# Residue replacements in a nanobody against a Telluria group protein

The target is a pyridoxamine 5'-phosphate oxidase N-terminal domain-containing protein from the Telluria group.

Target sequence: MENISLDKALWVADILHRGKELVLASIRPDGTPHASTMSYANDGLRTYCAISLDSQKAHDIRQHANVAYAINTPYSSWAEIRGVSVDAKASMLHKSDELRQVSDLLLKKYPEFSHVISDTRALPWPGMLFIVLEPLFVSLLDYSKSFGHTEYFSVDPSRLAEVAL

Starting nanobody, numbered sequentially rather than by an antibody scheme: EVQLQASGGGLVQPGGSLRLSCAASGITLSRYILSWYRQAPGKQREVVATITRSGFTFYQDSVEGRFTISRDMAKNTVYLQMNSLKPEDTAVYFCNAHKSYINGPDYWGQGTQVTVSS

Predicted complex (target, then binder):
């Protein structure tokens, strides 16, 4: 499996930036799958989410950090189909500067959170856990090249640094 | 009407201890995620300790091993036991009760000042 090129990494990062929700696949403690829809923000190829501390996905991630997620774009014809699937490692964030950066990223992408979170300057937000999804492997779906065209990449840490802001 | 009443702050020497209390009326605390936050001048309000409905606890790295969050369901009260206090712990401390879903209601107590100085 080839390492993702800078051009493809930037294109994937743009798809992540423009997407609104991802579908997360996590592993329950009994080994069965769980799928959930989540709001997210990205910095390059890293994605960040706020989840409830009491949620099933928070429990799943504490037991099994290996997750996957998918993002697809809306389309009006098959040639417009674009999507990204990512195999990732989930980590919980604890450091104040990281929590602040994630809060800022999420509020920039979803100003709506300021209407439902009582104090967005509280870090983390009340009742929430901030997580990062670190990419391991990426599948890039691009129907403009052909029906079902898919490219597969590994993600080296050096590439993550080059596309991060 | 929901009220959270935080108390137990004060002036203490480095190495000392304080116990903060947050008594609730109008809600049953067992149905909420309970947290203590603190805010020093010029800083953002940051979590210190959290206890989930199922009893899991989480602590800020700088207080782990020194602070303990607990709750007394009979008294409808959440506590923060603060041991081995340092000048860096000086802040206004706030309790929070948050319903378990992302857009669920939450309530803040009034702040209680903790000052650690010689």
């Amino acid at each position: 499996m080839e390492n993702i090129s800078l051009d493809k990494a930037l294109w994937v990062a743009d798809i992540l930036h423009r997407g609104k929700e991802l579908v997360l696949a996590s592993i329950r403690p009994d080994g069965t799958p769980h799928a959930s829809t989540m709001s997210y923000a990205n910095d390059g190829l890293r994605t960040y989410c706020a989840i409830s501390l009491d949620s099933q996905k928070a429990h799943d991630i504490r037991q099994h950090a290996n997750v996957a997620y998918a993002i697809n774009t809306p389309y009006s014809s098959w040639a417009e189909i674009r999507g990204v699937s990512v195999d990732a490692k989930a980590s919980m964030l604890h450091k104040s500067d990281e929590l602040r950066q994630v809060s800022d990223l999420l509020l920039k992408k979803y100003p709506e959170f300021s209407h439902v979170i009582s104090d967005t300057r509280a870090l983390p937000w009340p009742g929430m856990l901030f997580i990062v999804l670190e990419p391991l492997f990426v599948s890039l779906l691009d129907y403009s090249k052909s029906f079902g065209h898919t490219e597969y990449f590994s993600v080296d840490p050096s590439r993550l640094a080059e596309v991060a802001l | 009407e929901v009220q959270l009443q935080a108390s137990g702050g004060g002036l203490v020497q480095p190495g000392g201890s304080l116990r903060l209390s947050c008594a609730a009326s109008g809600i049953t605390l067992s149905r909420y995620i309970l947290s203590w936050y603190r805010q020093a001048p010029g800083k953002q309000r940051e979590v210190v300790a959290t206890i989930t409905r199922s009893g899991f606890t989480f602590y800020q790295d700088s207080v782990e091993g020194r602070f303990t969050i607990s709750r007394d369901m009979a008294k409808n009260t959440v506590y923060l036991q603060m041991n081995s206090l340092k000048p860096e712990d000086t802040a206004v401390y706030f309790c929070n009760a948050h319903k378990s879903y992302i857009n669920g209601p939450d309530y803040w107590g009034q702040g209680t000042q903790v000052t650690v100085s010689s």

All structures and binding outcomes here are predictions, with no measurements behind them.

## Phe58Tyr + Tyr101Gly

Would the nanobody variant Phe58Tyr + Tyr101Gly be preferred over the starting template for engaging the target?

Yes, it is predicted to bind better and becomes the template. In CDR2, Phe58 rests against target Leu53 and Arg62, whereas Tyr58 has no lasting partner. In CDR3, Gly101 grazes target Ser52 where Tyr101 made no stable contact, but neighboring Ser100 loses its contacts with target Ser52 and Asp54. These changes do not explain the gain.

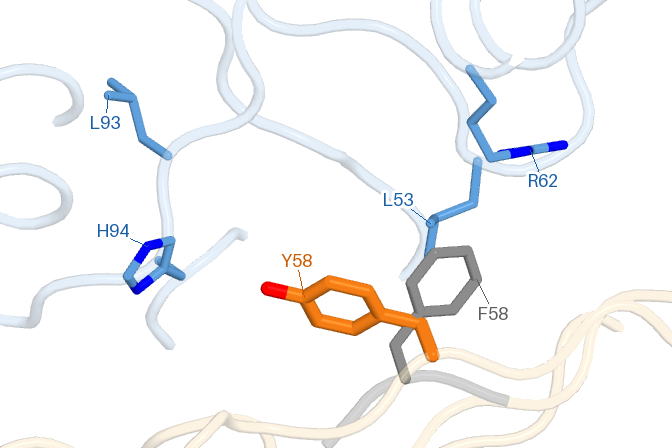
Phe58Tyr, with the old side chain gray, the new one orange, and target Leu53, Arg62, Leu93 and His94 blue. The close-ups each come from a single predicted structure, whose polar contacts are dashed; the text goes by what most predictions agree on, which may be fewer bonds.

## Tyr58Arg + Asn96Phe

Is binding impaired by Tyr58Arg + Asn96Phe?

Yes, predicted binding is severely impaired, so the template stays. Beforehand, Tyr58 has no lasting partner and CDR3 Asn96 only brushes target Pro126. The variant cannot be placed reliably on the target, so contacts cannot explain the loss.

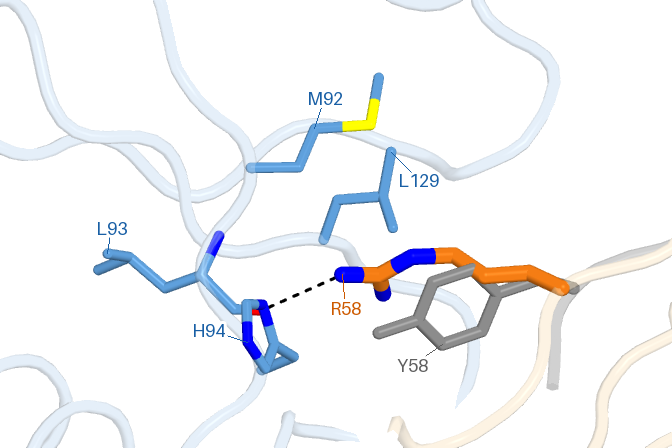
Tyr58Arg with target Met92, Leu93, His94 and Leu129.

## Arg53Lys + Asp106Phe

Is there any binding benefit from Arg53Lys + Asp106Phe?

None; the pair is a predicted liability and is dropped. In CDR2, Lys53 keeps arginine's salt bridge to target Asp54. In CDR3, Phe106 lies against target Ser118 but cannot supply aspartate's hydrogen bond. A bulky nonpolar ring may suit this polar spot poorly, though lysine could also contribute.

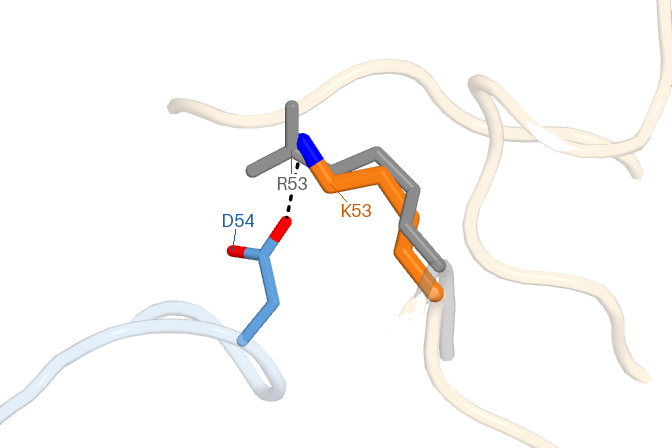
Arg53Lys with target Asp54.

## Thr50Leu

How does binding shift, if at all, with Thr50Leu?

Predicted binding shifts downward, so Thr50 stays. Both side chains at this CDR2 position touch target Leu53, leaving the loss unexplained by contacts. Leucine may be too large for the space.

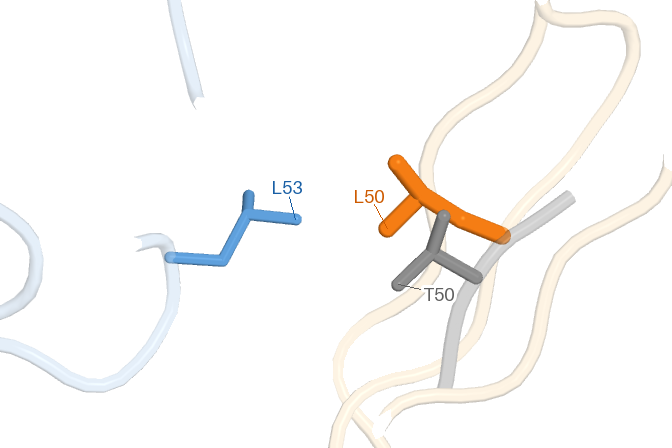
Thr50Leu with target Leu53.

## Asp106Ser

Would Asp106Ser be preferred over the template?

Yes, it is predicted to bind better and is carried forward. Aspartate's hydrogen bond to target Ser118 gives way to light contact with target Ser118 and Pro126. Binder Ile102 now reaches target Trp125, while binder Arg45 and Trp108 lose contact with target Ala122 and Pro126, respectively. A small, neutral residue may let CDR3 settle better, or avoid repulsion from target Asp119.

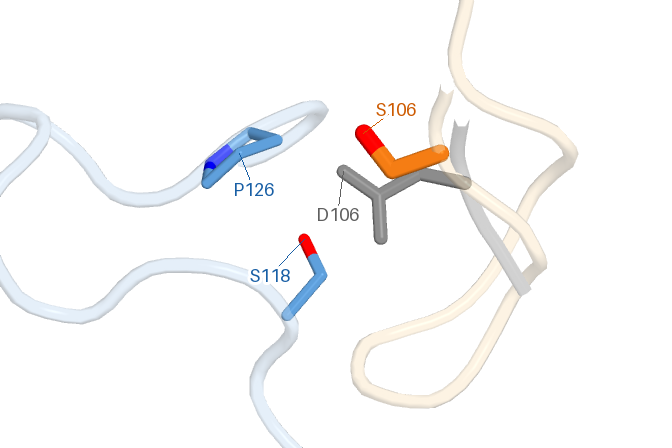
Asp106Ser with target Ser118 and Pro126.

## Asn96Leu

Does Asn96Leu impair binding?

No, predicted binding is roughly preserved, and the template keeps Asn96. Leucine sits against target Pro126, which asparagine only brushes. Binder Ser106 gains a hydrogen bond to target Ser118, but binder Ile102 leaves target Trp125, so gains and losses may cancel.

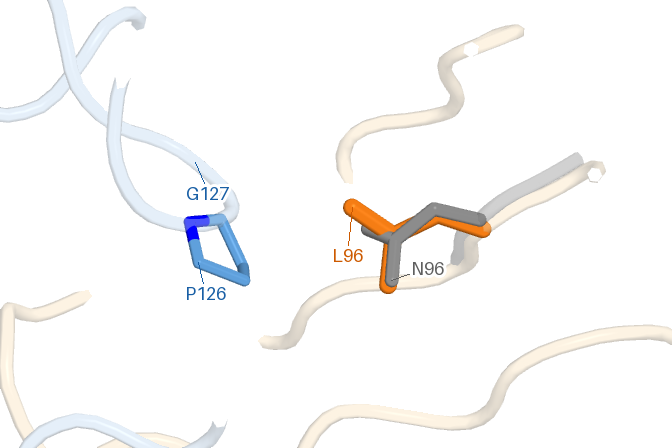
Asn96Leu with target Pro126 and Gly127.

## Ile102Val + Ser106Tyr

Does Ile102Val + Ser106Tyr bring any binding benefit?

None; it is a large predicted liability and is discarded. Ile102 in CDR3 nestles among target Phe113, Ile117, Trp125 and Met128, while the shorter valine meets only Val116 and Ile117. Tyr106 lies against target Ser118 and Asp119 and hydrogen-bonds to the Ser118 backbone. New polar contacts also form elsewhere, including a salt bridge from binder Glu46 to target Arg100. Lost hydrophobic packing may outweigh these gains, but neither replacement is isolated.

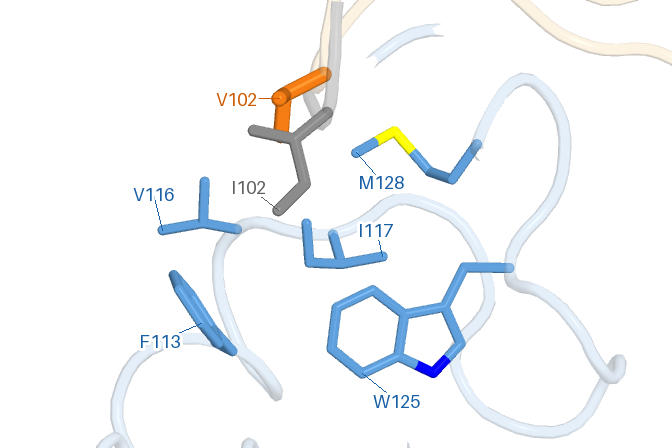
Ile102Val with target Phe113, Val116, Ile117, Trp125 and Met128.

## Asn96Val + Ser106Tyr

Which way, if any, does binding move with Asn96Val + Ser106Tyr?

Predicted binding moves sharply downward, and the template stands. Asn96 and Ser106 both lightly touch target Pro126, but the variant has no dependable modelled position. Tyr106 recurs from the previous trial, which casts suspicion on its bulk without proving it responsible.

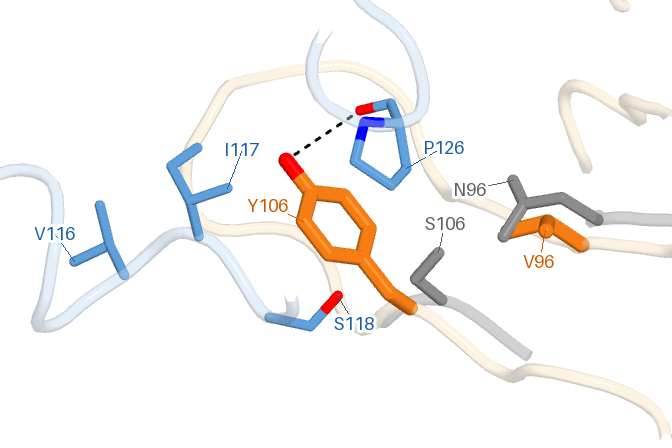
Asn96Val + Ser106Tyr with target Val116, Ile117, Ser118 and Pro126.

## Arg53Thr + Ser106Arg

Would Arg53Thr + Ser106Arg be favored over the template?

No, the template is predicted to bind far better and is retained. How the variant docks is uncertain, so any explanation rests on chemistry. Threonine cannot keep the salt bridge to target Asp54, and arginine puts a long, charged chain where serine only grazed target Ser118 and Pro126.

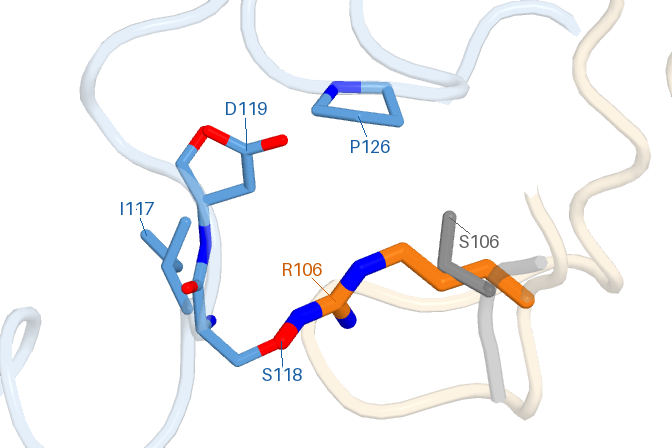
Ser106Arg with target Ile117, Ser118, Asp119 and Pro126.

## Asn96His + Ile102Asn

Is binding weakened by Asn96His + Ile102Asn?

Yes, predicted binding is greatly weakened, and neither is kept. His96 meets target Pro126 more fully than asparagine does. Asn102, however, loses target Phe113 and Trp125 and only skims Ser52, Val116, Ile117 and Met128. A polar amide probably suits this hydrophobic patch poorly, although histidine may share the blame.

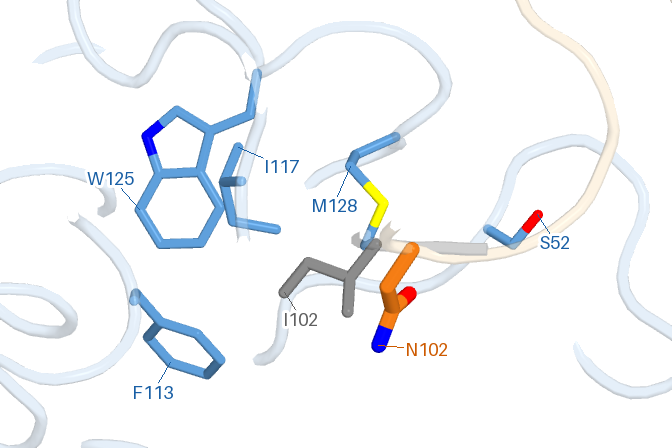
Ile102Asn with target Ser52, Phe113, Ile117, Trp125 and Met128.

## Thr52Ile + Asn103Ser

Is any binding benefit gained from Thr52Ile + Asn103Ser?

Yes, there is a predicted benefit, and both join the template. In CDR2, Ile52 keeps threonine's contact with target Leu53 and extends to Asp54. In CDR3, Ser103 settles against target Val116, which asparagine only brushed. Binder Tyr58 gains a hydrogen bond to the target Leu53 backbone, as does binder Ser106 to target Ser118. Both loops appear to fit more closely, but the credit cannot be divided.

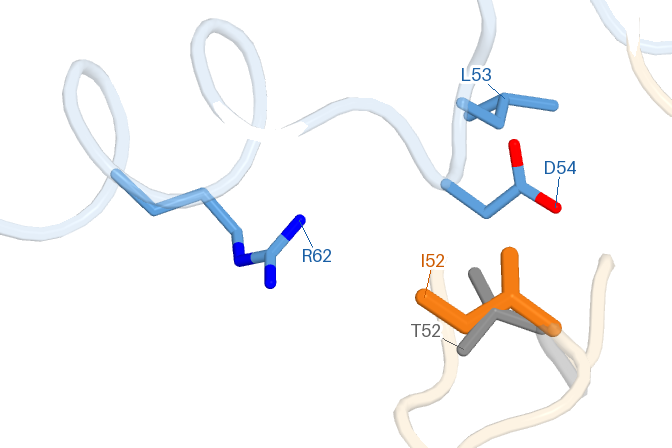
Thr52Ile with target Leu53, Asp54 and Arg62.

## Thr50Leu on the updated template

How, if at all, does Thr50Leu shift binding now?

Predicted binding falls steeply, so Thr50 again stays. Leucine presses on target Leu53, which threonine now only grazes. Meanwhile, binder Tyr58 loses its hydrogen bond to that residue's backbone and its contact with target Met92, and binder Asp61 leaves target His94. The extra bulk seems to displace useful neighboring contacts.

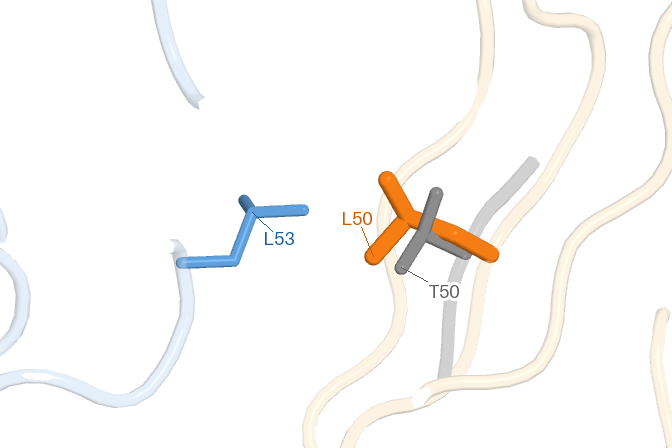
Thr50Leu with target Leu53.

## Ile102Thr

Would Ile102Thr be preferred for engaging the target?

No, the template is predicted to bind better and remains. Threonine loses target Phe113 and Trp125 and makes only glancing contact with Val116, Ile117 and Met128. The recently gained hydrogen bonds from binder Tyr58 and Ser106 also disappear. This lone replacement supports the inference that the patch needs a larger, nonpolar side chain.

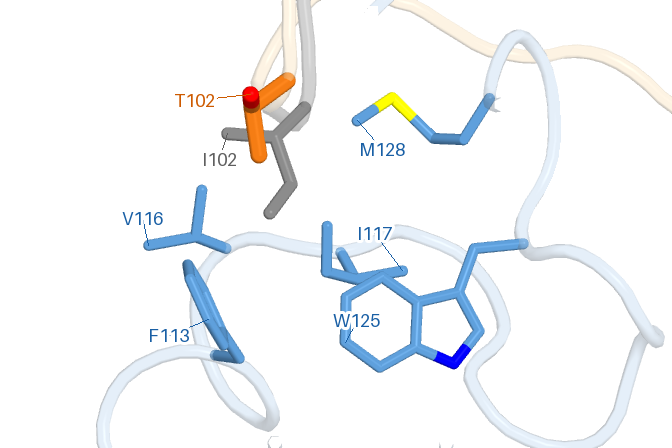
Ile102Thr with target Phe113, Val116, Ile117, Trp125 and Met128.

## His98Tyr + Ile102Leu

Is binding impaired by His98Tyr + Ile102Leu?

Yes, the predicted impairment is large, and the pair is dropped. In CDR3, Tyr98 still covers target Pro126 and Gly127 but lacks histidine's hydrogen bond to the Pro126 backbone. Leu102, like valine, meets only target Val116 and Ile117. Since leucine matches isoleucine in size, branching may matter, though the lost hydrogen bond could also be responsible.

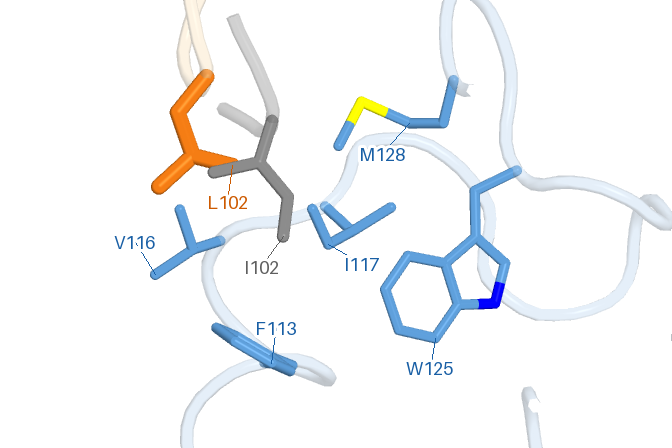
Ile102Leu with target Phe113, Val116, Ile117, Trp125 and Met128.

## Arg53Leu + Tyr58Trp

Does binding benefit from Arg53Leu + Tyr58Trp?

No, this is a major predicted liability, and the template is unchanged. Leucine reduces the salt bridge with target Asp54 to a faint touch. Tryptophan packs against and hydrogen-bonds to target His94, giving up tyrosine's contacts with target Leu53, Arg62 and Met92. Either loss could account for the decline.

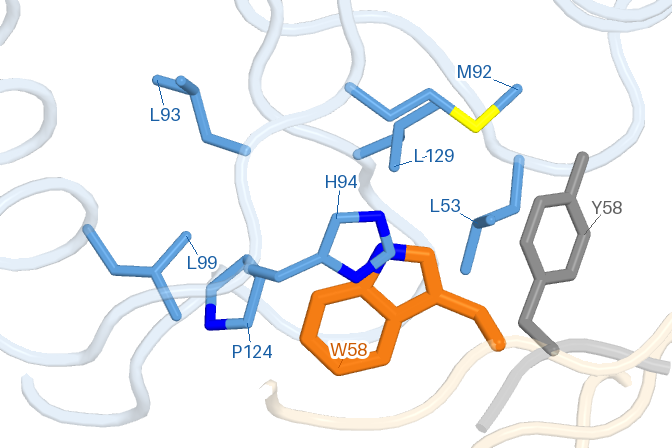
Tyr58Trp with target residues including Leu53, Met92 and His94.

## Ile33Thr + Ser106Asp

Does binding shift with Ile33Thr + Ser106Asp?

It is predicted to shift far downward, so neither is adopted. In CDR1, Ile33 lies against target Leu53, Asp54 and Gly127, whereas threonine only skims Leu53 and Asp54. Asp106 keeps the hydrogen bond to target Ser118 and contacts Pro126, but binder Ile102 leaves target Trp125 and CDR2 loses contacts too. Thinner CDR1 packing and the reversal of an earlier gain probably both contribute.

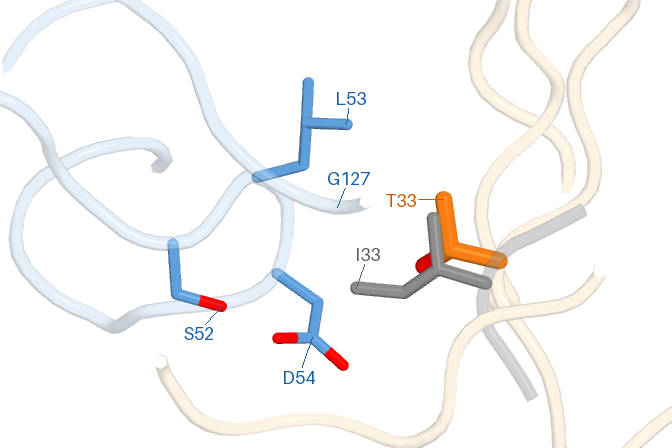
Ile33Thr with target Ser52, Leu53, Asp54 and Gly127.

## The resulting design and the target's preferences

The best design carries Thr52Ile + Phe58Tyr + Tyr101Gly + Asn103Ser + Asp106Ser. It is predicted to bind far better than the start, through a confidently modelled interface.

Final sequence: EVQLQASGGGLVQPGGSLRLSCAASGITLSRYILSWYRQAPGKQREVVATIIRSGFTYYQDSVEGRFTISRDMAKNTVYLQMNSLKPEDTAVYFCNAHKSGISGPSYWGQGTQVTVSS

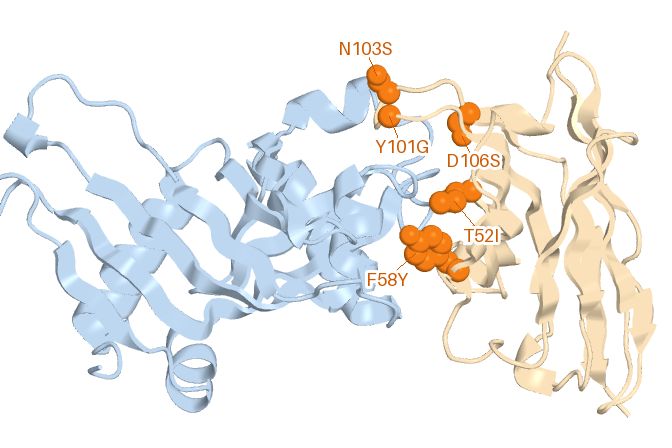
The whole final complex, with the target pale blue, the binder pale orange and the replaced side chains as orange spheres.

The predictions favor isoleucine at binder position 102, against target Phe113, Ile117, Trp125 and Met128. Nearby, they favor binder His98 bonding to the target Pro126 backbone and a small, neutral Ser106 beside target Ser118. Around target Leu53 and Asp54, they favor a binder with nonpolar Ile33 and Ile52, a positive charge at 53, a compact Thr50, and Tyr58, which also reaches target Arg62 and Met92. Support for Ile33, Ile52, Arg53, Tyr58 and His98, as for the small Gly101 and Ser103, comes only from paired replacements.

The unvaried framework also carries the modelled interface: binder Arg45 and Val47 pair backbones with target Leu123, flanked by binder Tyr37, Gln44, Glu46 and Trp108.

The predictions argue against leucine at binder position 50, threonine at 102 and aspartate at 106. Less directly, they disfavor the other replacements tried at 102, bulky residues at 106 and loss of the charge at 53.